Client: A histidine sits in a loop beside a helix on my target, an iron-sulfur flavoprotein. What does that patch want from a binder?

The target sequence is: MINDIKILGVGGSPRKNGNTDVLLDSFLKGAESAGVETKKVLLRDYSIEPCIGCERCRKTGTCTRFHDGMSLLYPEIEAAKGLTLGSPTYNYNVTALMKAFIDRLYPYYNFTNVRPRRYSSKLAGQGRKAIVFSVCEQLEIEEMGFTLGALGMPLEALGYEIVEKFPVTGYFDRGAVSRDEELLRKTFEAGKKMAEALH

My starting minibinder, 79 residues long, is: GKLSEEELKKIKEEYVKRAEEGLKDIEEIKKTPENKKKLNMFKNTLKDIKEIIKKGDQEEVLKVIPTVKQILEEVKSMQ

Modelled complex:
């Protein structure tokens, strides 16, 4: 019944089997329980060059400067109305790997020719929704600094409605969140709710 | 480590051949509204990477090989 709805999950942790990976799986399993197809992307598995600001994509509509793992990811982004984006907090922000991915989404913008430039997104107006989440070791949410904003604000600019900004605090040890049944339930339900809302 | 001239030549020949095989496989997949954009992206990327491999030094060649492998695996799953 909902074969055209897809959710893409993107994890920015450089660590295998870390808390970000476990939480991403929980969000996606929740979405799957609502009958939505999902795909998981772990950015550490892809070769992704950081954007260098060359602006070639303004004319071409896609990045033609780098031929790397983003060639596999652009079609997935375009095909999925739902997006779950997660990163551990490194130095009060997303990982460098997640930041490189976000910056490589620049081709989706259109800009006016007037200074200062106004912008719009090729992805806007498509009913796109997103969940953003982060894991940090410290107990206080303030120790996440800019991480949830760095995940969410670019997606809002691209035309996503952010349905959840999900902080996870107090976890450092690899995979420790897997023992927190309440947290796994909450993330599963958030994923399920987003999938239902995409209908 | 630095590759000998012969080692780099063998790697170039292998991955040019694999990219060409991938391009043929892409041509044989039935195009649908759902997959045509993805197939075009893969086709254009493999064409560009093939030229990089033919003309590149060791660093340039080794940098693009993981992407060739990932595209070929995805194309295989679409057959």
């Amino acid at each position: 019944m909902i074969n055209d709805i897809k959710i893409l999950g993107v994890g920015g942790s450089p660590r295998k089997n870390g808390n970000t990976d476990v939480l991403l799986d929980s969000f996606l399993k929740g979405a799957e329980s609502a009958g939505v197809e999902t795909k998981k992307v772990l950015l550490r598995d892809y070769s992704i060059e950081p954007c260098i600001g060359c602006e070639r994509c303004r004319k071409t509509g896609t990045c033609t400067r780098f031929h790397d793992g983003m060639s596999l990811l652009y079609p997935e982004i375009e095909a999925a109305k739902g997006l779950t984006l997660g990163s551990p907090t490194y130095n009060y922000n997303v990982t460098a790997l997640m930041k490189a991915f976000i910056d490589r989404l620049y081709p989706y913008y259109n800009f006016t020719n007037v200074r200062p430039r106004r912008y719009s997104s090729k992805l806007a107006g498509q009913g796109r929704k997103a969940i953003v989440f982060s894991v940090c070791e410290q107990l206080e949410i303030e120790e996440m600094g800019f991480t949830l904003g760095a995940l969410g604000m670019p997606l809002e600019a691209l035309g996503y409605e952010i349905v959840e900004k999900f902080p996870v605090t107090g976890y450092f040890d690899r995979g420790a969140v897997s023992r927190d049944e309440e947290l796994l339930r909450k993330t599963f339900e958030a994923g399920k709710k987003m999938a239902e809302a995409l209908h | 480590g630095k590759l000998s001239e012969e080692e780099l030549k063998k790697i170039k020949e292998e991955y040019v051949k694999r990219a060409e095989e991938g391009l043929k496989d892409i041509e044989e997949i039935k195009k649908t509204p759902e997959n045509k954009k993805k197939l075009n992206m893969f086709k254009n990327t493999l064409k560009d990477i093939k030229e990089i491999i033919k003309k590149g030094d060791q660093e340039e060649v080794l940098k693009v090989i993981p992407t060739v492998k990932q595209i070929l695996e995805e194309v295989k799953s679409m057959q």

Consultant: That histidine is H67, and the binder faces the patch with its second and third helices. Every structure and binding effect here is a computed prediction, not a measurement.

Client: Call the best design so far the parent. True or false: the binder swap K37H would outperform it.

Consultant: False, it is predicted to underperform badly. In the parent, K37 on helix 2 forms a salt bridge with target E78. The variant has no reliable placement, and I infer that a shorter, mostly neutral histidine replaces that charge poorly.

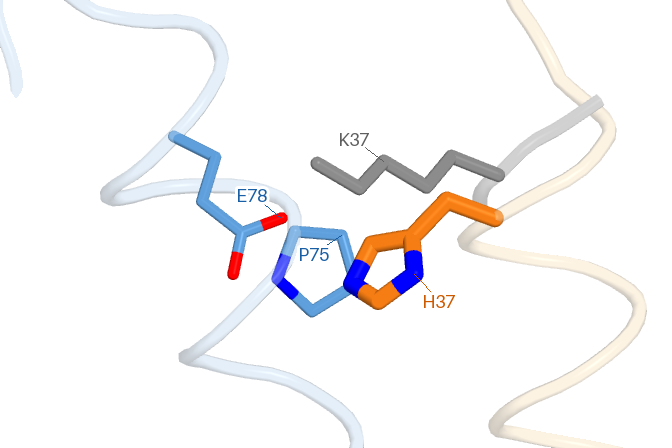
Binder K37H near target P75 and E78, with the old side chain gray, the new one orange and target residues blue. Each close-up shows one of several predicted models, with close polar atoms joined by dashes; the text counts only contacts that most of the models share.

Client: Is F42M with I52M likely to strengthen binding?

Consultant: No, the pair probably weakens it. On helix 2, M42 rests against target L72 as F42 does, while M52 turns a glancing touch of target H67 into real packing. Binder E74 also picks up L72. These contacts don't explain the decline.

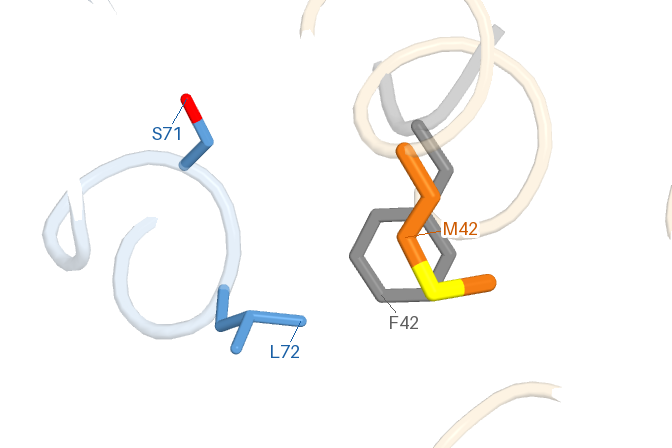
Binder F42M beside target S71 and L72.

Client: Pick the word for binding with K63H: stronger or weaker?

Consultant: Weaker, by a wide predicted margin. K63 on binder helix 3 makes a salt bridge with target E49, and the variant finds no convincing pose. This acid, too, seems to need a long, positive partner.

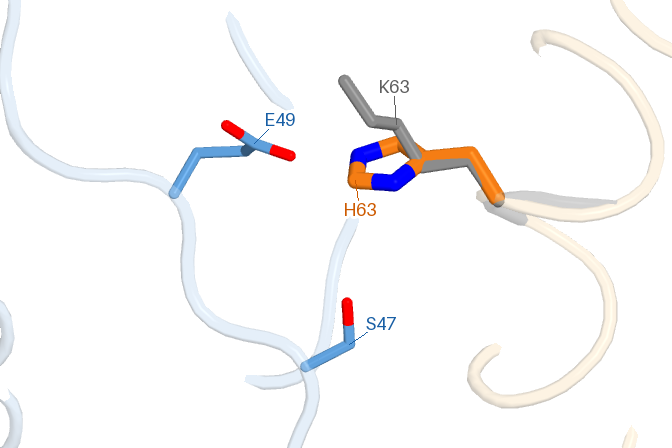
Binder K63H, laid onto the parent's pose, near target S47 and E49.

Client: Should I worry about what E74M does to binding?

Consultant: Yes, binding is predicted to worsen sharply. E74 on binder helix 3 pairs with target K39 but lies near the like-charged target E76. The variant's placement is uncertain; perhaps losing the salt bridge costs more than easing the repulsion saves.

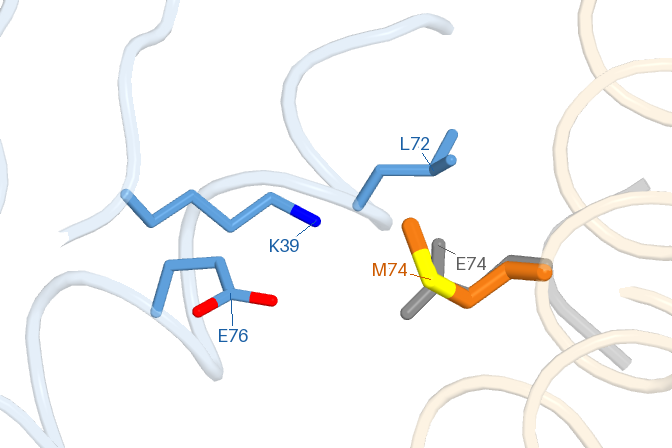
Binder E74M among target K39, L72 and E76.

Client: True or false: K37H with T45K would beat the parent.

Consultant: False, it is expected to fall far short. Binder H37 hydrogen-bonds to target E78 in place of the salt bridge. On helix 2, T45 touches and hydrogen-bonds to target S71; K45 still touches it but bonds to and lies against target H67. Binder T67 also gains H67, and binder M41 trades target S71 and Y74 for E78. K37H already hurts alone, so the lysine's share is unclear.

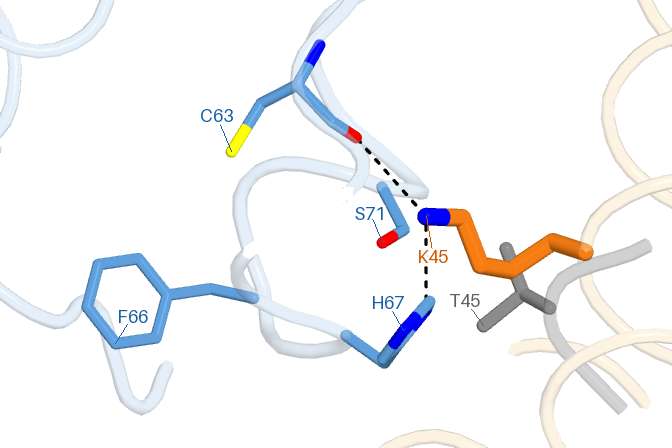
Binder T45K with target C63, F66, H67 and S71.

Client: Is D48S plus I71Y likely to strengthen binding?

Consultant: No, it is predicted to weaken it greatly. In the parent, D48 on helix 2 touches and hydrogen-bonds to target H67, and I71 on helix 3 leans on target L72. No dependable complex emerges. Serine may be too short or tyrosine too bulky, but this round cannot separate them.

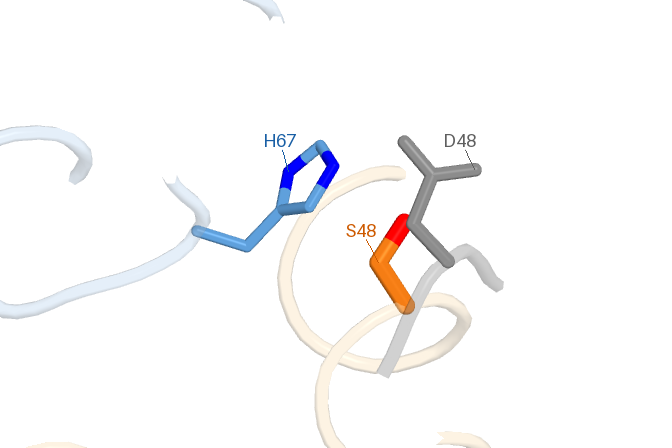
Binder D48S beside target H67.

Client: M41F with T45P: stronger or weaker?

Consultant: Weaker, in the prediction. Binder M41 on helix 2 covers target S71, Y74 and P75, whereas F41 covers Y74, P75 and E78. Binder P45 stays against S71 but loses the hydrogen bond. Proline may strain the helix, though either swap could be responsible.

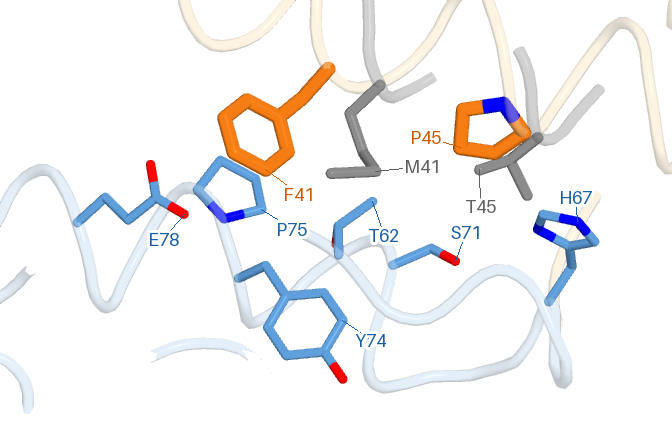
Binder M41F and T45P with target H67, S71, Y74, P75 and E78.

Client: Is there cause for concern with K63E and V64A?

Consultant: Yes, modelled binding is much worse, with no trustworthy pose. Binder V64 only grazes target H67, while K63E puts an acid where lysine pairs with target E49. I suspect repulsion, without being able to clear the alanine.

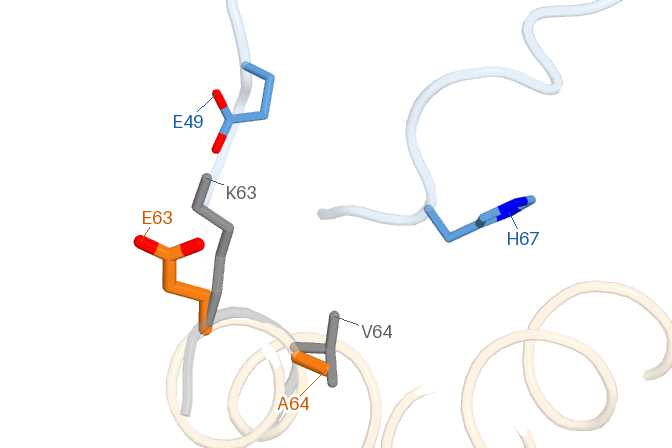
Binder K63E and V64A, laid onto the parent's pose, near target E49 and H67.

Client: True or false: T45V would outperform the parent.

Consultant: True, it is predicted to bind better, and it becomes the new parent. Valine resembles threonine in shape, with a methyl replacing the hydroxyl. It gives up the hydrogen bond to target S71 but nestles against both S71 and H67. Binder T67 now touches target H67 and hydrogen-bonds to its backbone, and binder M41 exchanges target S71 for E78. A compact nonpolar group may suit this spot because burying a hydroxyl has a cost.

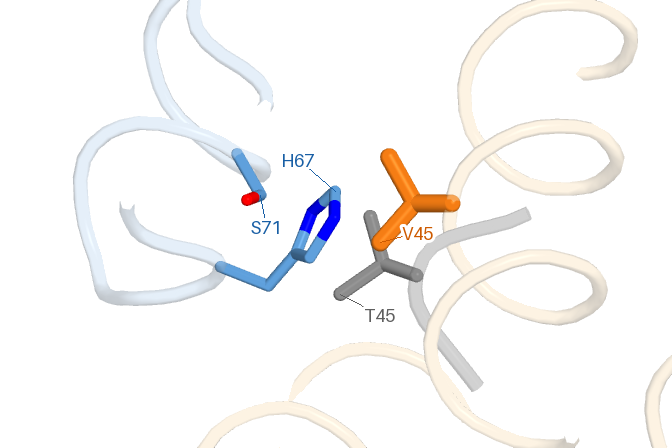
Binder T45V beside target H67 and S71.

Client: With V45 in place, is K37H likely to strengthen binding?

Consultant: No, it probably weakens it. The salt bridge to target E78 becomes a hydrogen bond, and binder M41 loses target Y74. Histidine can reach the acid, so the missing charge looks like the problem.

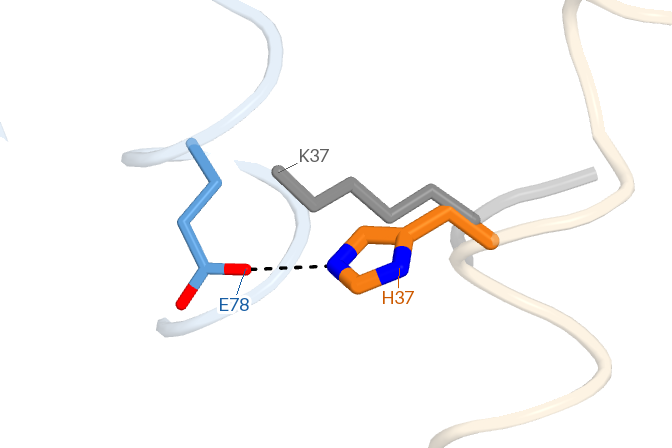
Binder K37H beside target E78.

Client: Which word fits Q70E with E74L: stronger or weaker?

Consultant: Much weaker, as computed. On the parent's helix 3, Q70 lies against target L72 and E74 pairs with target K39. The variant cannot be placed reliably. Losing that pair would echo E74M, although the new acid at 70 may contribute.

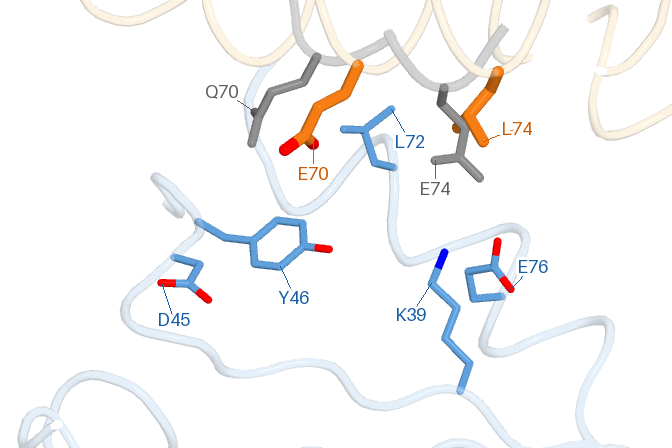
Binder Q70E and E74L with target K39, D45, Y46, L72 and E76.

Client: Should K37E worry me?

Consultant: Yes, expect far poorer binding. The binder's partner for target E78 becomes an acid itself, and no clear docking arrangement results. Repulsion probably replaces attraction.

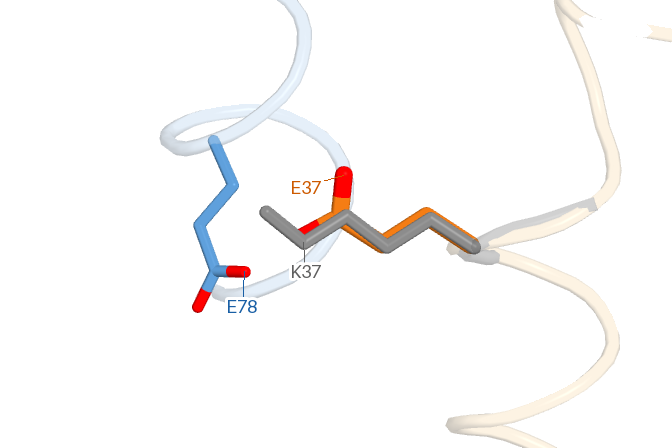
Binder K37E, laid onto the parent's pose, near target E78.

Client: True or false: D48K would beat the parent.

Consultant: False, it is predicted to do far worse. Lysine touches target H67 just as aspartate does, but other contacts shift. Binder T67 gains target L72 and a hydrogen bond to the G69 backbone, while binder K38 loses target P75 and binder M41 loses target Y74 and E78. That suggests helix 2 sits less snugly on the target helix.

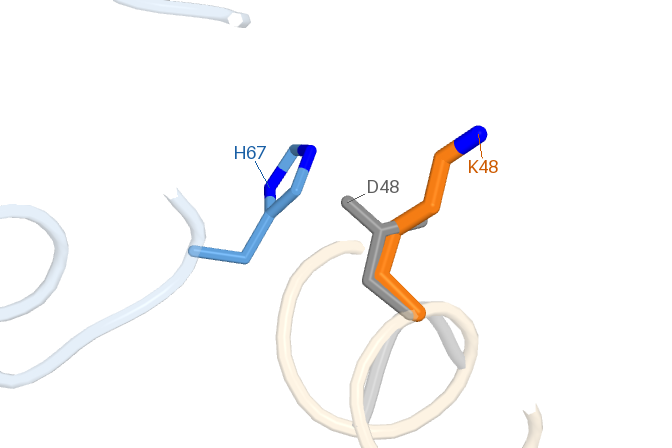
Binder D48K near target H67, with the parent laid onto the new pose.

Client: Is K63E alone likely to strengthen binding?

Consultant: No, it probably weakens it severely. The lysine that pairs with target E49 is gone, and the pose is unresolved. The charge reversal therefore seems damaging enough without V64A.

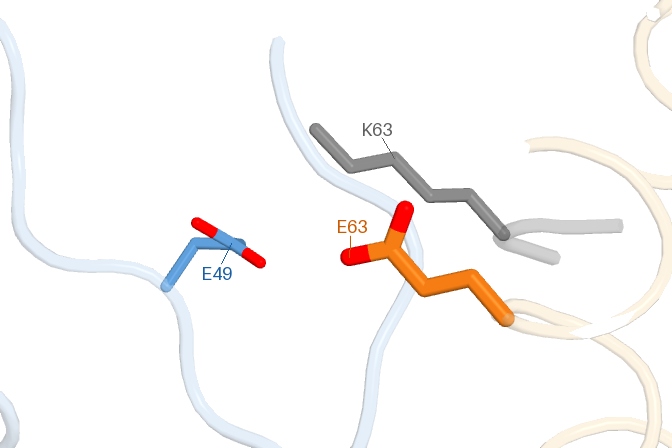
Binder K63E beside target E49.

Client: Stronger or weaker with T67I?

Consultant: Far weaker, by prediction, with no credible pose. T67 on binder helix 3 sits against target H67 and D68 and hydrogen-bonds to the H67 backbone. Isoleucine is larger and lacks a hydroxyl, so it may crowd the loop or leave that backbone without a partner.

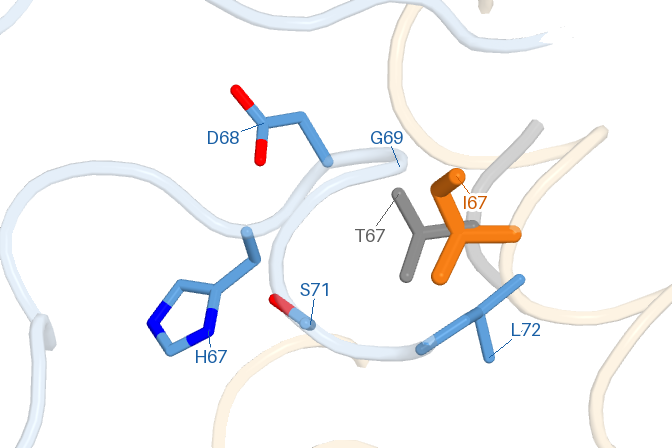
Binder T67I with target H67, D68, G69, S71 and L72.

Client: Should I be uneasy about K38Q with F42S?

Consultant: Yes, predicted binding drops steeply. K38 on binder helix 2 lies across target P75 and pairs with E76, despite target K39 nearby, and binder F42 covers target L72. The variant has no settled placement. A charge and a large nonpolar surface vanish together, so neither takes sole blame.

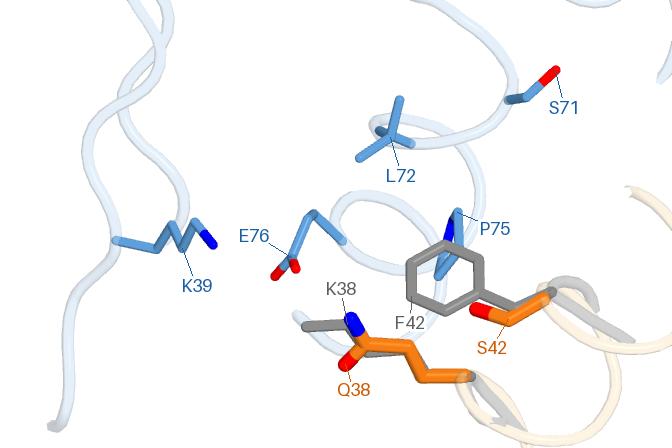
Binder K38Q and F42S, laid onto the parent's pose, with target K39, L72, P75 and E76.

Client: True or false: N40E with I71M would outperform the parent.

Consultant: True, modelled binding improves, and both swaps are kept. Binder I71 touches target L72, whereas M71 reaches both L72 and S71. Meanwhile binder V45 lets go of target H67. Position 40 on helix 2 has no consistent target contact before or after. A better fit by flexible methionine is plausible, but an indirect effect of N40E cannot be excluded.

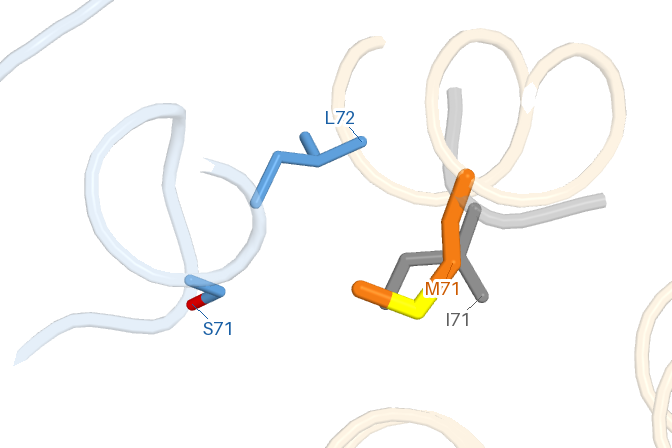
Binder I71M beside target S71 and L72.

Client: Which design comes out best overall?

Consultant: The one carrying N40E, T45V and I71M. It is predicted to bind far better than the start, with a confidently modelled interface.

Its sequence is: GKLSEEELKKIKEEYVKRAEEGLKDIEEIKKTPENKKKLEMFKNVLKDIKEIIKKGDQEEVLKVIPTVKQMLEEVKSMQ

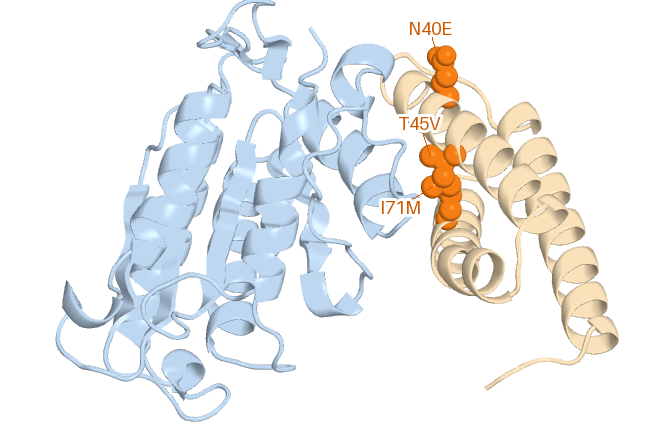
The final complex, with the target pale blue, the binder pale orange and the side chains changed by N40E, T45V and I71M as orange spheres.

Client: So what does this target want from a binder?

Consultant: The predictions favor a largely nonpolar center bordered by matched charges. In the center, binder M41 covers target Y74, P75 and E78, and binder F42 covers L72 and P75. A compact valine at binder position 45 suits target S71, the only gain traced to a single swap. Methionine at 71 fits over target S71 and L72, though its benefit appears only alongside E40. At the target's H67 loop, the favored binder residues are a small hydrogen-bonding threonine at 67 and aspartate at 48, with I49 also touching the histidine.

Around that center, the predictions favor binder lysines at 37 and 63 for target E78 and E49, and glutamate at 74 for target K39. Binder K38 pairs with target E76, but is never changed alone. They disfavor neutralizing or reversing the charges at 37 and 63, removing the acid at 74, and placing lysine at 48 or isoleucine at 67. Proline at 45, tyrosine at 71 and replacements for F42 also deserve caution, though that evidence comes only from paired swaps.